# Fitting an antibody to a MarR family regulator

The surface this antibody Fv covers is mostly helical, with an adjoining loop and short stretches of strand, and it mixes acidic, basic and hydrophobic side chains. It belongs to a MarR family DNA-binding transcriptional regulator from Eubacteriales.

Target: MEEETLGLIIRRISHAAKKETDNNLKRLNLTMSQGLVLEYLNNTPDEELTQRAIEQHFNLQHPTVSGILKRLEKNGFITTSVNQADRRVKNIYLTDKARAVELIARQDKKQMEETYVKGLTAQEIETLRGLLKKVLNNMTGE

Starting design: VH: EVKLVESEGGLVQPGSSMKFSCTASGFPFDKYHMAWVRQVPGKGLEWVANIFASGSRTDYLDSLKSRFIISRDNAKNILYLQMSSLKSEDTATYYCARSRNSWYPAYWGQGTTLTVSS VL: DIVMTQSQKFMSTSVGDRVSVTCKASQNIDDFVAWYQQKPGQSPKALIYSASRRLSGVPDRFTGSGSGTDFTLTINNVQSEDLAYFCQQDYDYKYTFGGGTKLEIK

A model of the two together, with the target as the first chain:
């Protein structure tokens, strides 16, 4: 029998997962960059949702983030308004469309997780999780 | 300043109907997902219902789905909870709550108490 | 439905102690957990979102950790007003809460 290295298996799993993520985003009419910004906005609380926060979080330049936000707004995922107390600040609000898309994305992630563990027992899943965490720690120095 | 003020509670008999309102101020109400959460004496917190910012989607605790209706009036900045066929187990303090961009309720009213007793 | 279980209903502690409140989800919910504090006669106050991120204005003595099914709120330097803590999942728009853990300050 031909044995694949662990590195090759991990790379193939990662590529398959990325392919599925890309297909899911395409179905939702989102690019990867738009999807990442929208996910950030959906999962970050409160009154700190500004363009500058996005620039800092993603280490992106102002024109790049402006373009992403304009596209998200044009496609109905966000609205923006100028902060009345500080006109240098633009407040970002998620629309109902954006929240509905987040629900779909969470279901897609759940489906992917179920696919990973199909045919495994609860004990096998726990063992696999433990082993994968050890490998991750070896690669990250944790 | 964010304020959420629930309408007055009361004592009602089983089988009765009641409607709570929650008046919102200090934020653009039509941009925010809203929820009702109740606290049953001695049992803790129980999510009741939520509603999207435009009112386009509502979701309910499955056991309450047939008897409770969440709604909103974005012109008046009011959230509603219509409750029918009330039972003694509906006795609780009901909180109006605001979510922002995620679904957890970050801001809560002071609560209003419903007692369902014969 | 997703069930959130807080197995310890009560925990005895003293001012200045470090305590850990645990919460277990009935399924993998990634890091979609929020933690709340409730003082007697008051509405709940959100402390932590996304399992480990503090809301603005929350003291750094509150630390959240965990992912998947097992979550922990660690409270350093317990104070006399630290009374009840709830976990809550926000994985599916249904906001299911844990049963709560009360600190009994001796």
């Amino acid at each position: 029998m031909e044995e694949e290295t662990l590195g090759l298996i991990i790379r193939r799993i990662s590529h398959a997962a990325k392919k599925e993520t890309d297909n899911n985003l395409k179905r939702l009419n989102l690019t990867m960059s738009q999807g990442l910004v929208l996910e950030y906005l959906n999962n970050t609380p409160d009154e700190e949702l500004t363009q500058r926060a996005i620039e800092q979080h993603f280490n992106l330049q102002h024109p790049t983030v402006s373009g992403i936000l304009k596209r998200l707004e044009k496609n109905g995922f966000i609205t923006t308004s100028v902060n009345q107390a500080d006109r240098r600040v633009k407040n970002i609000y998620l629309t109902d469309k954006a929240r509905a898309v987040e629900l779909i994305a969470r279901q897609d992630k759940k489906q992917m997780e179920e696919t990973y563990v199909k045919g495994l027992t609860a004990q096998e899943i726990e063992t696999l999780r433990g082993l994968l965490k050890k490998v991750l720690n070896n690669m990250t120095g944790e | 300043e964010v304020k959420l003020v629930e309408s007055e509670g009361g004592l009602v008999q089983p089988g009765s109907s009641m409607k709570f309102s929650c008046t919102a101020s200090g934020f653009p109400f039509d941009k925010y997902h809203m929820a009702w959460v109740r606290q049953v004496p001695g049992k803790g917190l129980e999510w009741v219902a939520n509603i999207f910012a435009s009112g386009s989607r509502t979701d309910y605790l499955d056991s309450l789905k047939s008897r409770f209706i969440i709604s909103r009036d974005n012109a008046k900045n009011i959230l509603y909870l219509q409750m029918s066929s009330l039972k003694s187990e509906d006795t609780a303090t009901y909180y109006c709550a605001r979510s922002r961009n995620s679904w957890y309720p970050a801001y809560w009213g002071q609560g209003t108490t419903l007692t369902v007793s014969s | 439905d997703i069930v959130m279980t807080q197995s310890q209903k009560f925990m005895s502690t003293s001012v200045g102690d470090r305590v850990s409140v645990t919460c277990k989800a009935s399924q993998n919910i990634d890091d979609f957990v929020a933690w709340y504090q409730q003082k007697p006669g008051q509405s709940p106050k959100a402390l932590i979102y996304s399992a480990s991120r503090r809301l603005s204005g929350v003291p750094d003595r509150f630390t959240g950790s965990g992912s998947g099914t097992d979550f922990t709120l660690t409270i350093n330097n317990v104070q006399s007003e630290d009374l009840a803590y709830f976990c809550q999942q926000d994985y599916d728009y249904k906001y299911t809460f844990g049963g709560g853990t009360k600190l009994e300050i001796k």

All structures and outcomes here come from computation, not from laboratory measurement. Antibody residues are marked heavy or light, and unmarked residues belong to the target. Numbering runs sequentially along each chain.

## 1. Heavy K31Q / light F32L

In the starting design, heavy K31 in CDR-H1 lies against Y93, and light F32 in CDR-L1 against R106. The mutant is a poorer predicted binder, so the start remains the running best.

Heavy Q31 keeps Y93 and hydrogen bonds to T79, while light L32 has no lasting contact. Elsewhere, heavy H33 meets R99 and light D30 forms a salt bridge with K109. Losing the aromatic face against R106 may outweigh these gains, though neither replacement is tested alone.

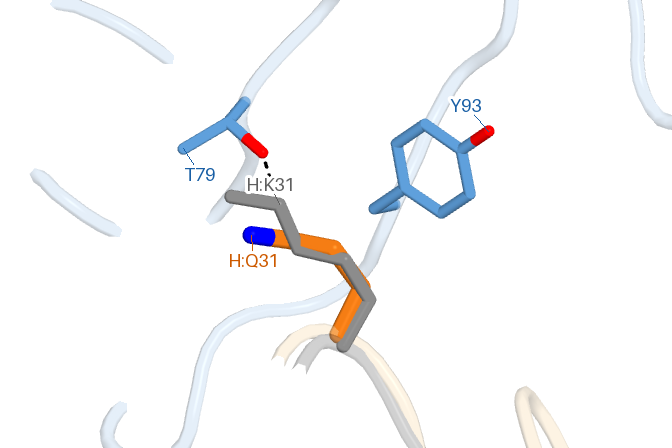
Heavy K31Q with T79 and Y93, showing the old side chain in gray, the new in orange and target residues in blue. Throughout, dashed lines are the polar contacts of just the one model drawn; the text goes by what most predictions agree on, which may be fewer bonds.

## 2. Heavy S54D / heavy R100F

Heavy S54 in CDR-H2 hydrogen bonds to D96 through both backbone and side chain. Heavy R100 in CDR-H3 forms a salt bridge with E47, contacts D46 and L49, and makes hydrogen bonds with D46 and R99. The modelled interface deteriorates sharply, and both replacements are dropped.

The antibody can no longer be placed reliably, so there are no new contacts to read. Plausibly the aspartate repels D96, while phenylalanine removes a positive charge beside acidic D46 and E47.

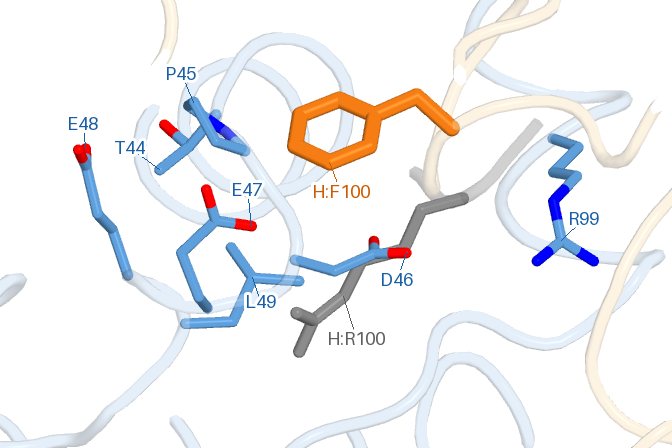
Heavy R100F with the target stretch from T44 to L49, and R99.

## 3. Heavy F52W / heavy N101G

Heavy F52 in CDR-H2 rests on D96, R99 and A100, and heavy N101 in CDR-H3 on L49 and L94. The pair is predicted to strengthen binding and becomes the running best.

Heavy W52 keeps the old partners and reaches L103. Heavy G101 only grazes N42, D46 and R99, and heavy H33 now leans on R99. The larger ring probably covers more of the helix, and glycine may let its loop settle, but their shares cannot be separated.

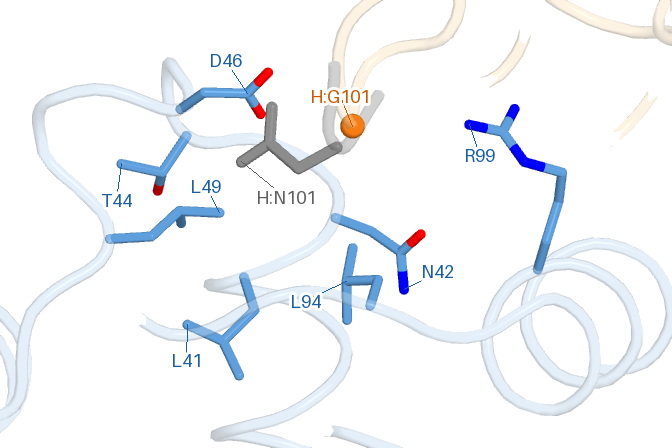
Heavy N101G among target residues including N42, D46, L49, L94 and R99.

## 4. Heavy H33Q

Heavy H33 in CDR-H1 lies against R99 and hydrogen bonds to it. Predicted binding hardly changes, and histidine stays.

Glutamine makes only faint contact with R99, which suggests that the histidine's hydrogen bond brings little net benefit.

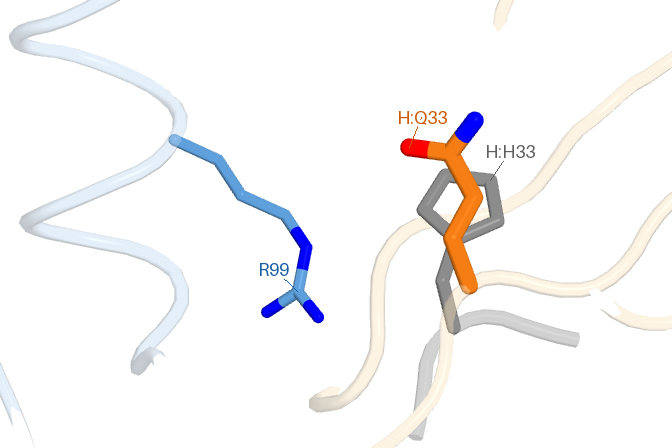
Heavy H33Q beside R99.

## 5. Heavy R100N / light F32Y

Heavy R100 now contacts P45 and D46 and retains its salt bridge with E47, while light F32 lies against R106. The modelled interaction gets stronger, and both replacements carry forward.

Heavy N100 gives up the salt bridge, keeps P45 and hydrogen bonds to the backbone of D46. Light Y32 preserves the ring contact with R106 and adds a hydrogen bond. Either could explain the gain. A positive charge at heavy 100 appears dispensable, so its loss alone is unlikely to explain mutant 2.

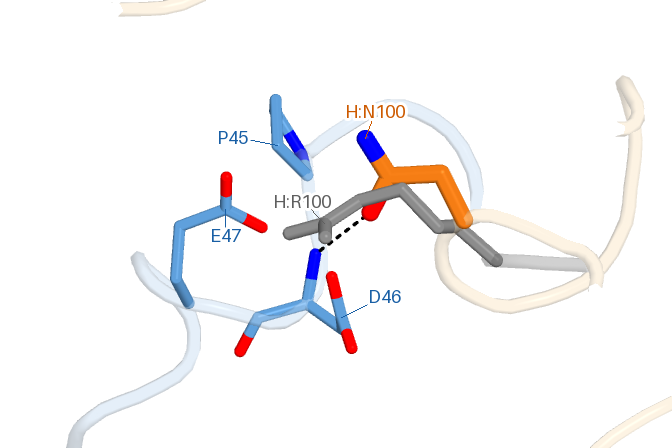
Heavy R100N with P45, D46 and E47.

## 6. Heavy A53V / light D92N

Heavy A53 in CDR-H2 bonds to D96 through its backbone, and light D92 in CDR-L3 just brushes L103. The modelled interface is about as good as before, and neither replacement is kept.

Valine retains the backbone bond and adds contact with D96, light N92 stays marginal, and light Y93 meets R99. The added contacts bring no evident benefit.

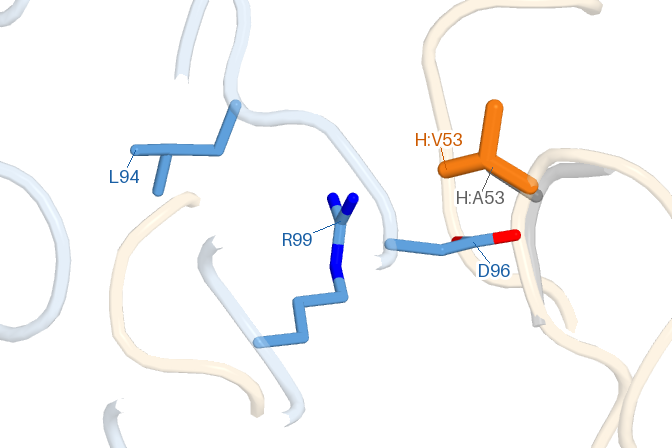
Heavy A53V with L94, D96 and R99.

## 7. Heavy Y32R / light Y49F

Heavy Y32 in CDR-H1 touches D46 and Y93 and hydrogen bonds to D46. Light Y49, a framework residue, rests on P45. The mutant is a comparable predicted binder, so the running best stands.

Arginine keeps both partners and forms a salt bridge with D46, which also gains a bond from the heavy G101 backbone. Phenylalanine still covers P45. The cost of stripping water from the charges may cancel the salt bridge's benefit.

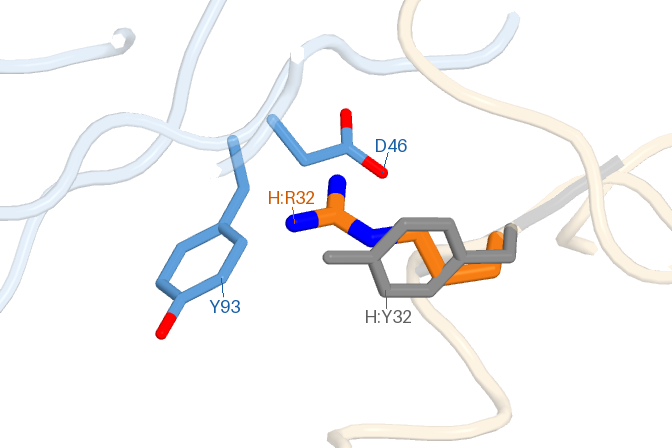
Heavy Y32R with D46 and Y93.

## 8. Heavy H33P

Heavy H33 still touches R99 and hydrogen bonds to it. With proline there, the modelled interface improves, giving a new running best.

Proline keeps the contact without the hydrogen bond, and as the only replacement it earns the credit. Its ring restricts the backbone and may hold CDR-H1 in a suitable shape, which glutamine would not do. The gain comes even though heavy W103 loses a contact with R99.

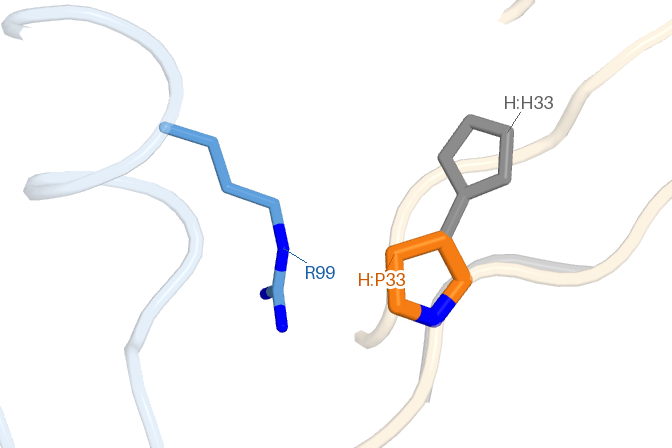
Heavy H33P beside R99.

## 9. Heavy P28N

Heavy P28 in CDR-H1 sits against Y93. The modelled interaction stays about level, and proline is retained.

Asparagine hydrogen bonds to Y93, while D46 gains a bond from the heavy G101 backbone and loses one from heavy Y32. These exchanges seem to balance.

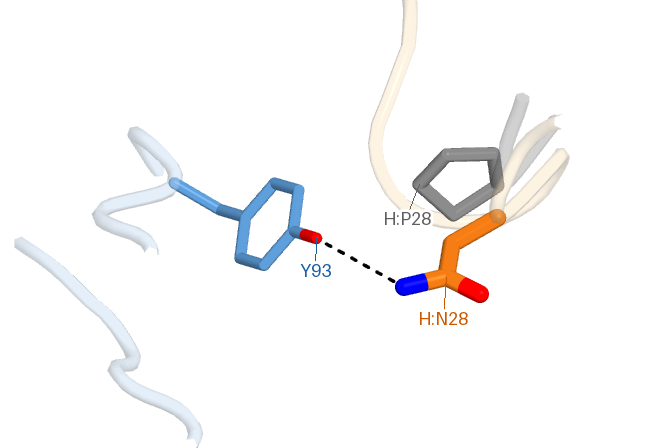
Heavy P28N beside Y93.

## 10. Heavy Y32H / light Y49R

Heavy Y32 contacts D46 and Y93, and light Y49 covers P45. The pair leaves predicted binding much the same and is set aside.

Histidine keeps the hydrogen bond to D46 but loses the tyrosine's packing. Arginine holds P45 and bonds to the backbone of N43, and heavy N100 gains a bond to E47. New polar contacts may simply offset the lost packing.

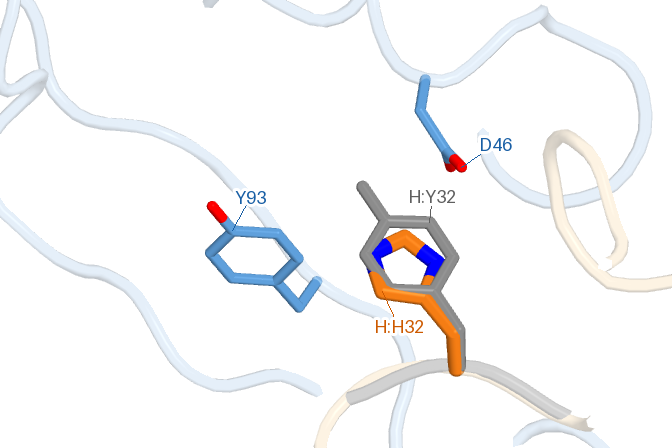
Heavy Y32H with D46 and Y93.

## 11. Heavy Y32F / heavy S56G

Heavy Y32 hydrogen bonds to D46, and heavy S56 in CDR-H2 to D96. The modelled interface neither improves nor deteriorates appreciably, and the running best is unchanged.

Phenylalanine still lies against D46 and Y93, while glycine makes no consistent contact. Both hydrogen bonds vanish at little apparent cost, perhaps because each aspartate has other partners.

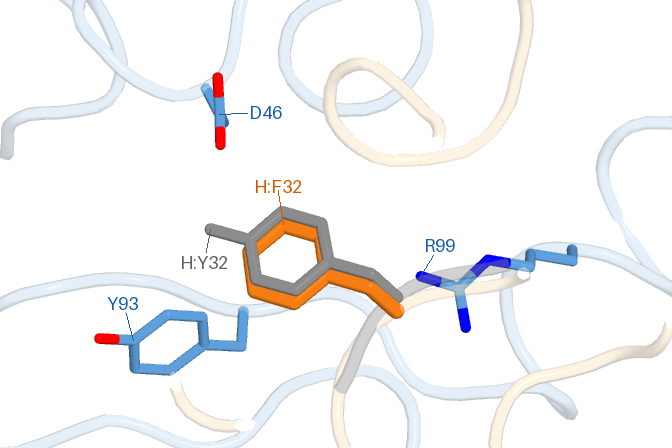
Heavy Y32F with D46, Y93 and R99.

## 12. Light D90E

Light D90 in CDR-L3 hydrogen bonds to R106 through its backbone. Glutamate makes little difference to predicted binding and is not adopted.

The same bond persists, as is reasonable for a contact that does not use the side chain.

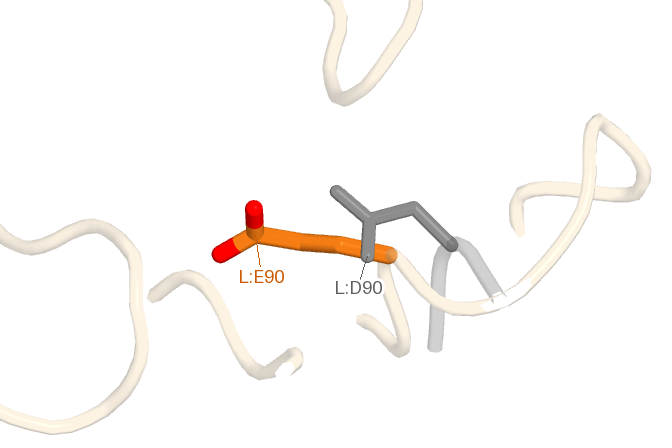
Light D90E, with no target residue near enough to draw.

## 13. Light Y91H

Light Y91 in CDR-L3 lies against R106 and shares hydrogen bonds with it that involve each residue's backbone. The modelled interaction is about as strong as before, and tyrosine stays.

Histidine only skims L103, R106 and K110, and heavy W103 also loses contact with R106. The contacts do not explain why these losses cost so little.

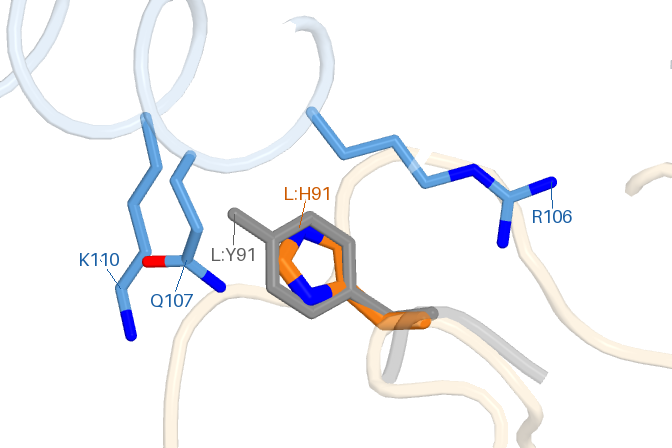
Light Y91H with R106, Q107 and K110.

## 14. Heavy Y104L

Heavy Y104 in CDR-H3 has only a glancing contact with P45. The mutant is a similar predicted binder and is not carried forward.

Leucine finds no regular partner, and D46 again trades its bond with heavy Y32 for one with heavy G101. This position probably lies too far out to matter much.

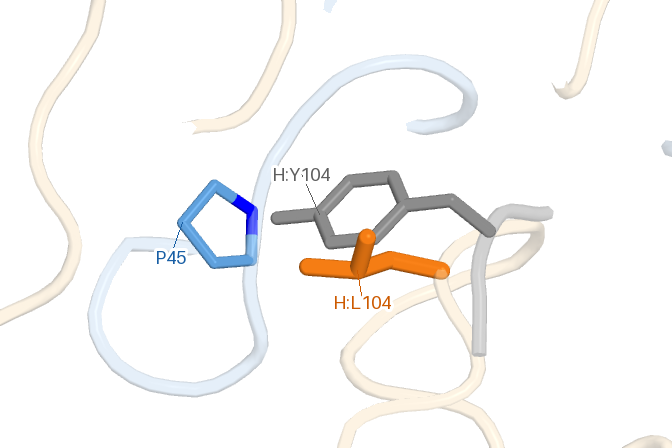
Heavy Y104L beside P45.

## 15. Heavy R57L

Heavy R57 in CDR-H2 scarcely reaches L103. Predicted binding holds roughly steady, so arginine remains.

Leucine does not engage the target, and heavy S56 loses its bond to D96. As in mutant 11, that bond appears expendable.

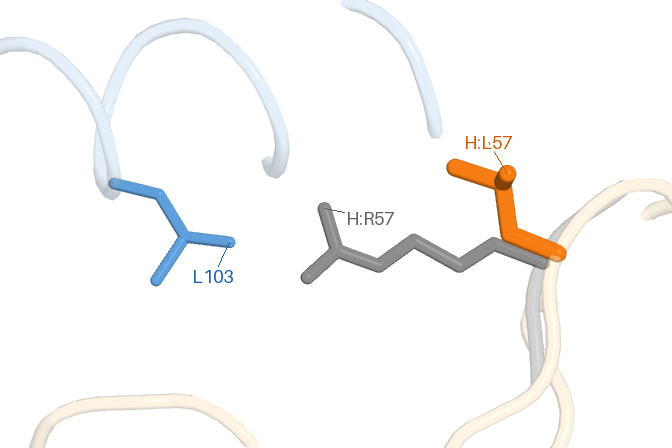
Heavy R57L beside L103.

## The resulting design

The best design overall is mutant 8, which carries heavy F52W / heavy N101G, heavy R100N / light F32Y, and heavy H33P. It is a far better predicted binder than the start, and its interface is modelled with confidence.

Final design: VH: EVKLVESEGGLVQPGSSMKFSCTASGFPFDKYPMAWVRQVPGKGLEWVANIWASGSRTDYLDSLKSRFIISRDNAKNILYLQMSSLKSEDTATYYCARSNGSWYPAYWGQGTTLTVSS VL: DIVMTQSQKFMSTSVGDRVSVTCKASQNIDDYVAWYQQKPGQSPKALIYSASRRLSGVPDRFTGSGSGTDFTLTINNVQSEDLAYFCQQDYDYKYTFGGGTKLEIK

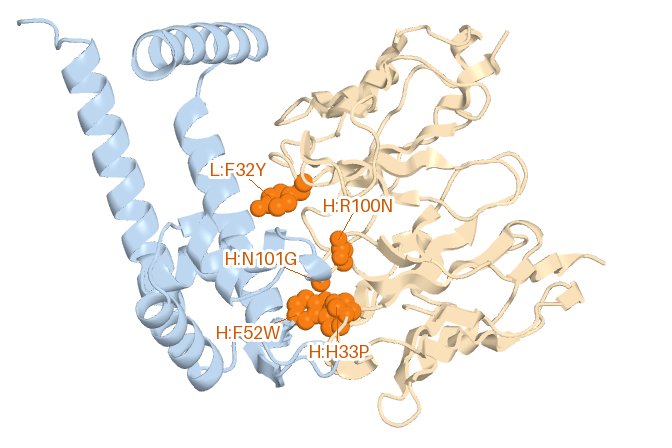
The whole final complex, with the target pale blue, the antibody pale orange and side chains that differ from the start as orange spheres.

## What this target wants from a binder

Along the helix from D96 to R106, the predictions favor rings. Heavy W52 covers D96, R99, A100 and L103, heavy P33 meets R99, and light Y32 lies against R106. Heavy W103, never replaced, spans E102, L103 and R106. Only the proline's benefit is isolated, since the other gains come in pairs.

Near the acidic residues, the favored design uses mostly compact, neutral groups. Heavy S54 and the heavy A53 backbone bond to D96, and heavy N100 bonds to the D46 backbone, with a flexible glycine following at heavy 101. Heavy R98 supplies a salt bridge to D46 and heavy S102 a hydrogen bond to N42, though neither is tested.

The predictions argue against combining an acid beside D96 with a bulky hydrophobe at heavy 100, and probably against removing the ring at light 32. Heavy 28 and 32 and light 49 accept the alternatives tried, and new hydrogen bonds or salt bridges there bring no clear predicted gain.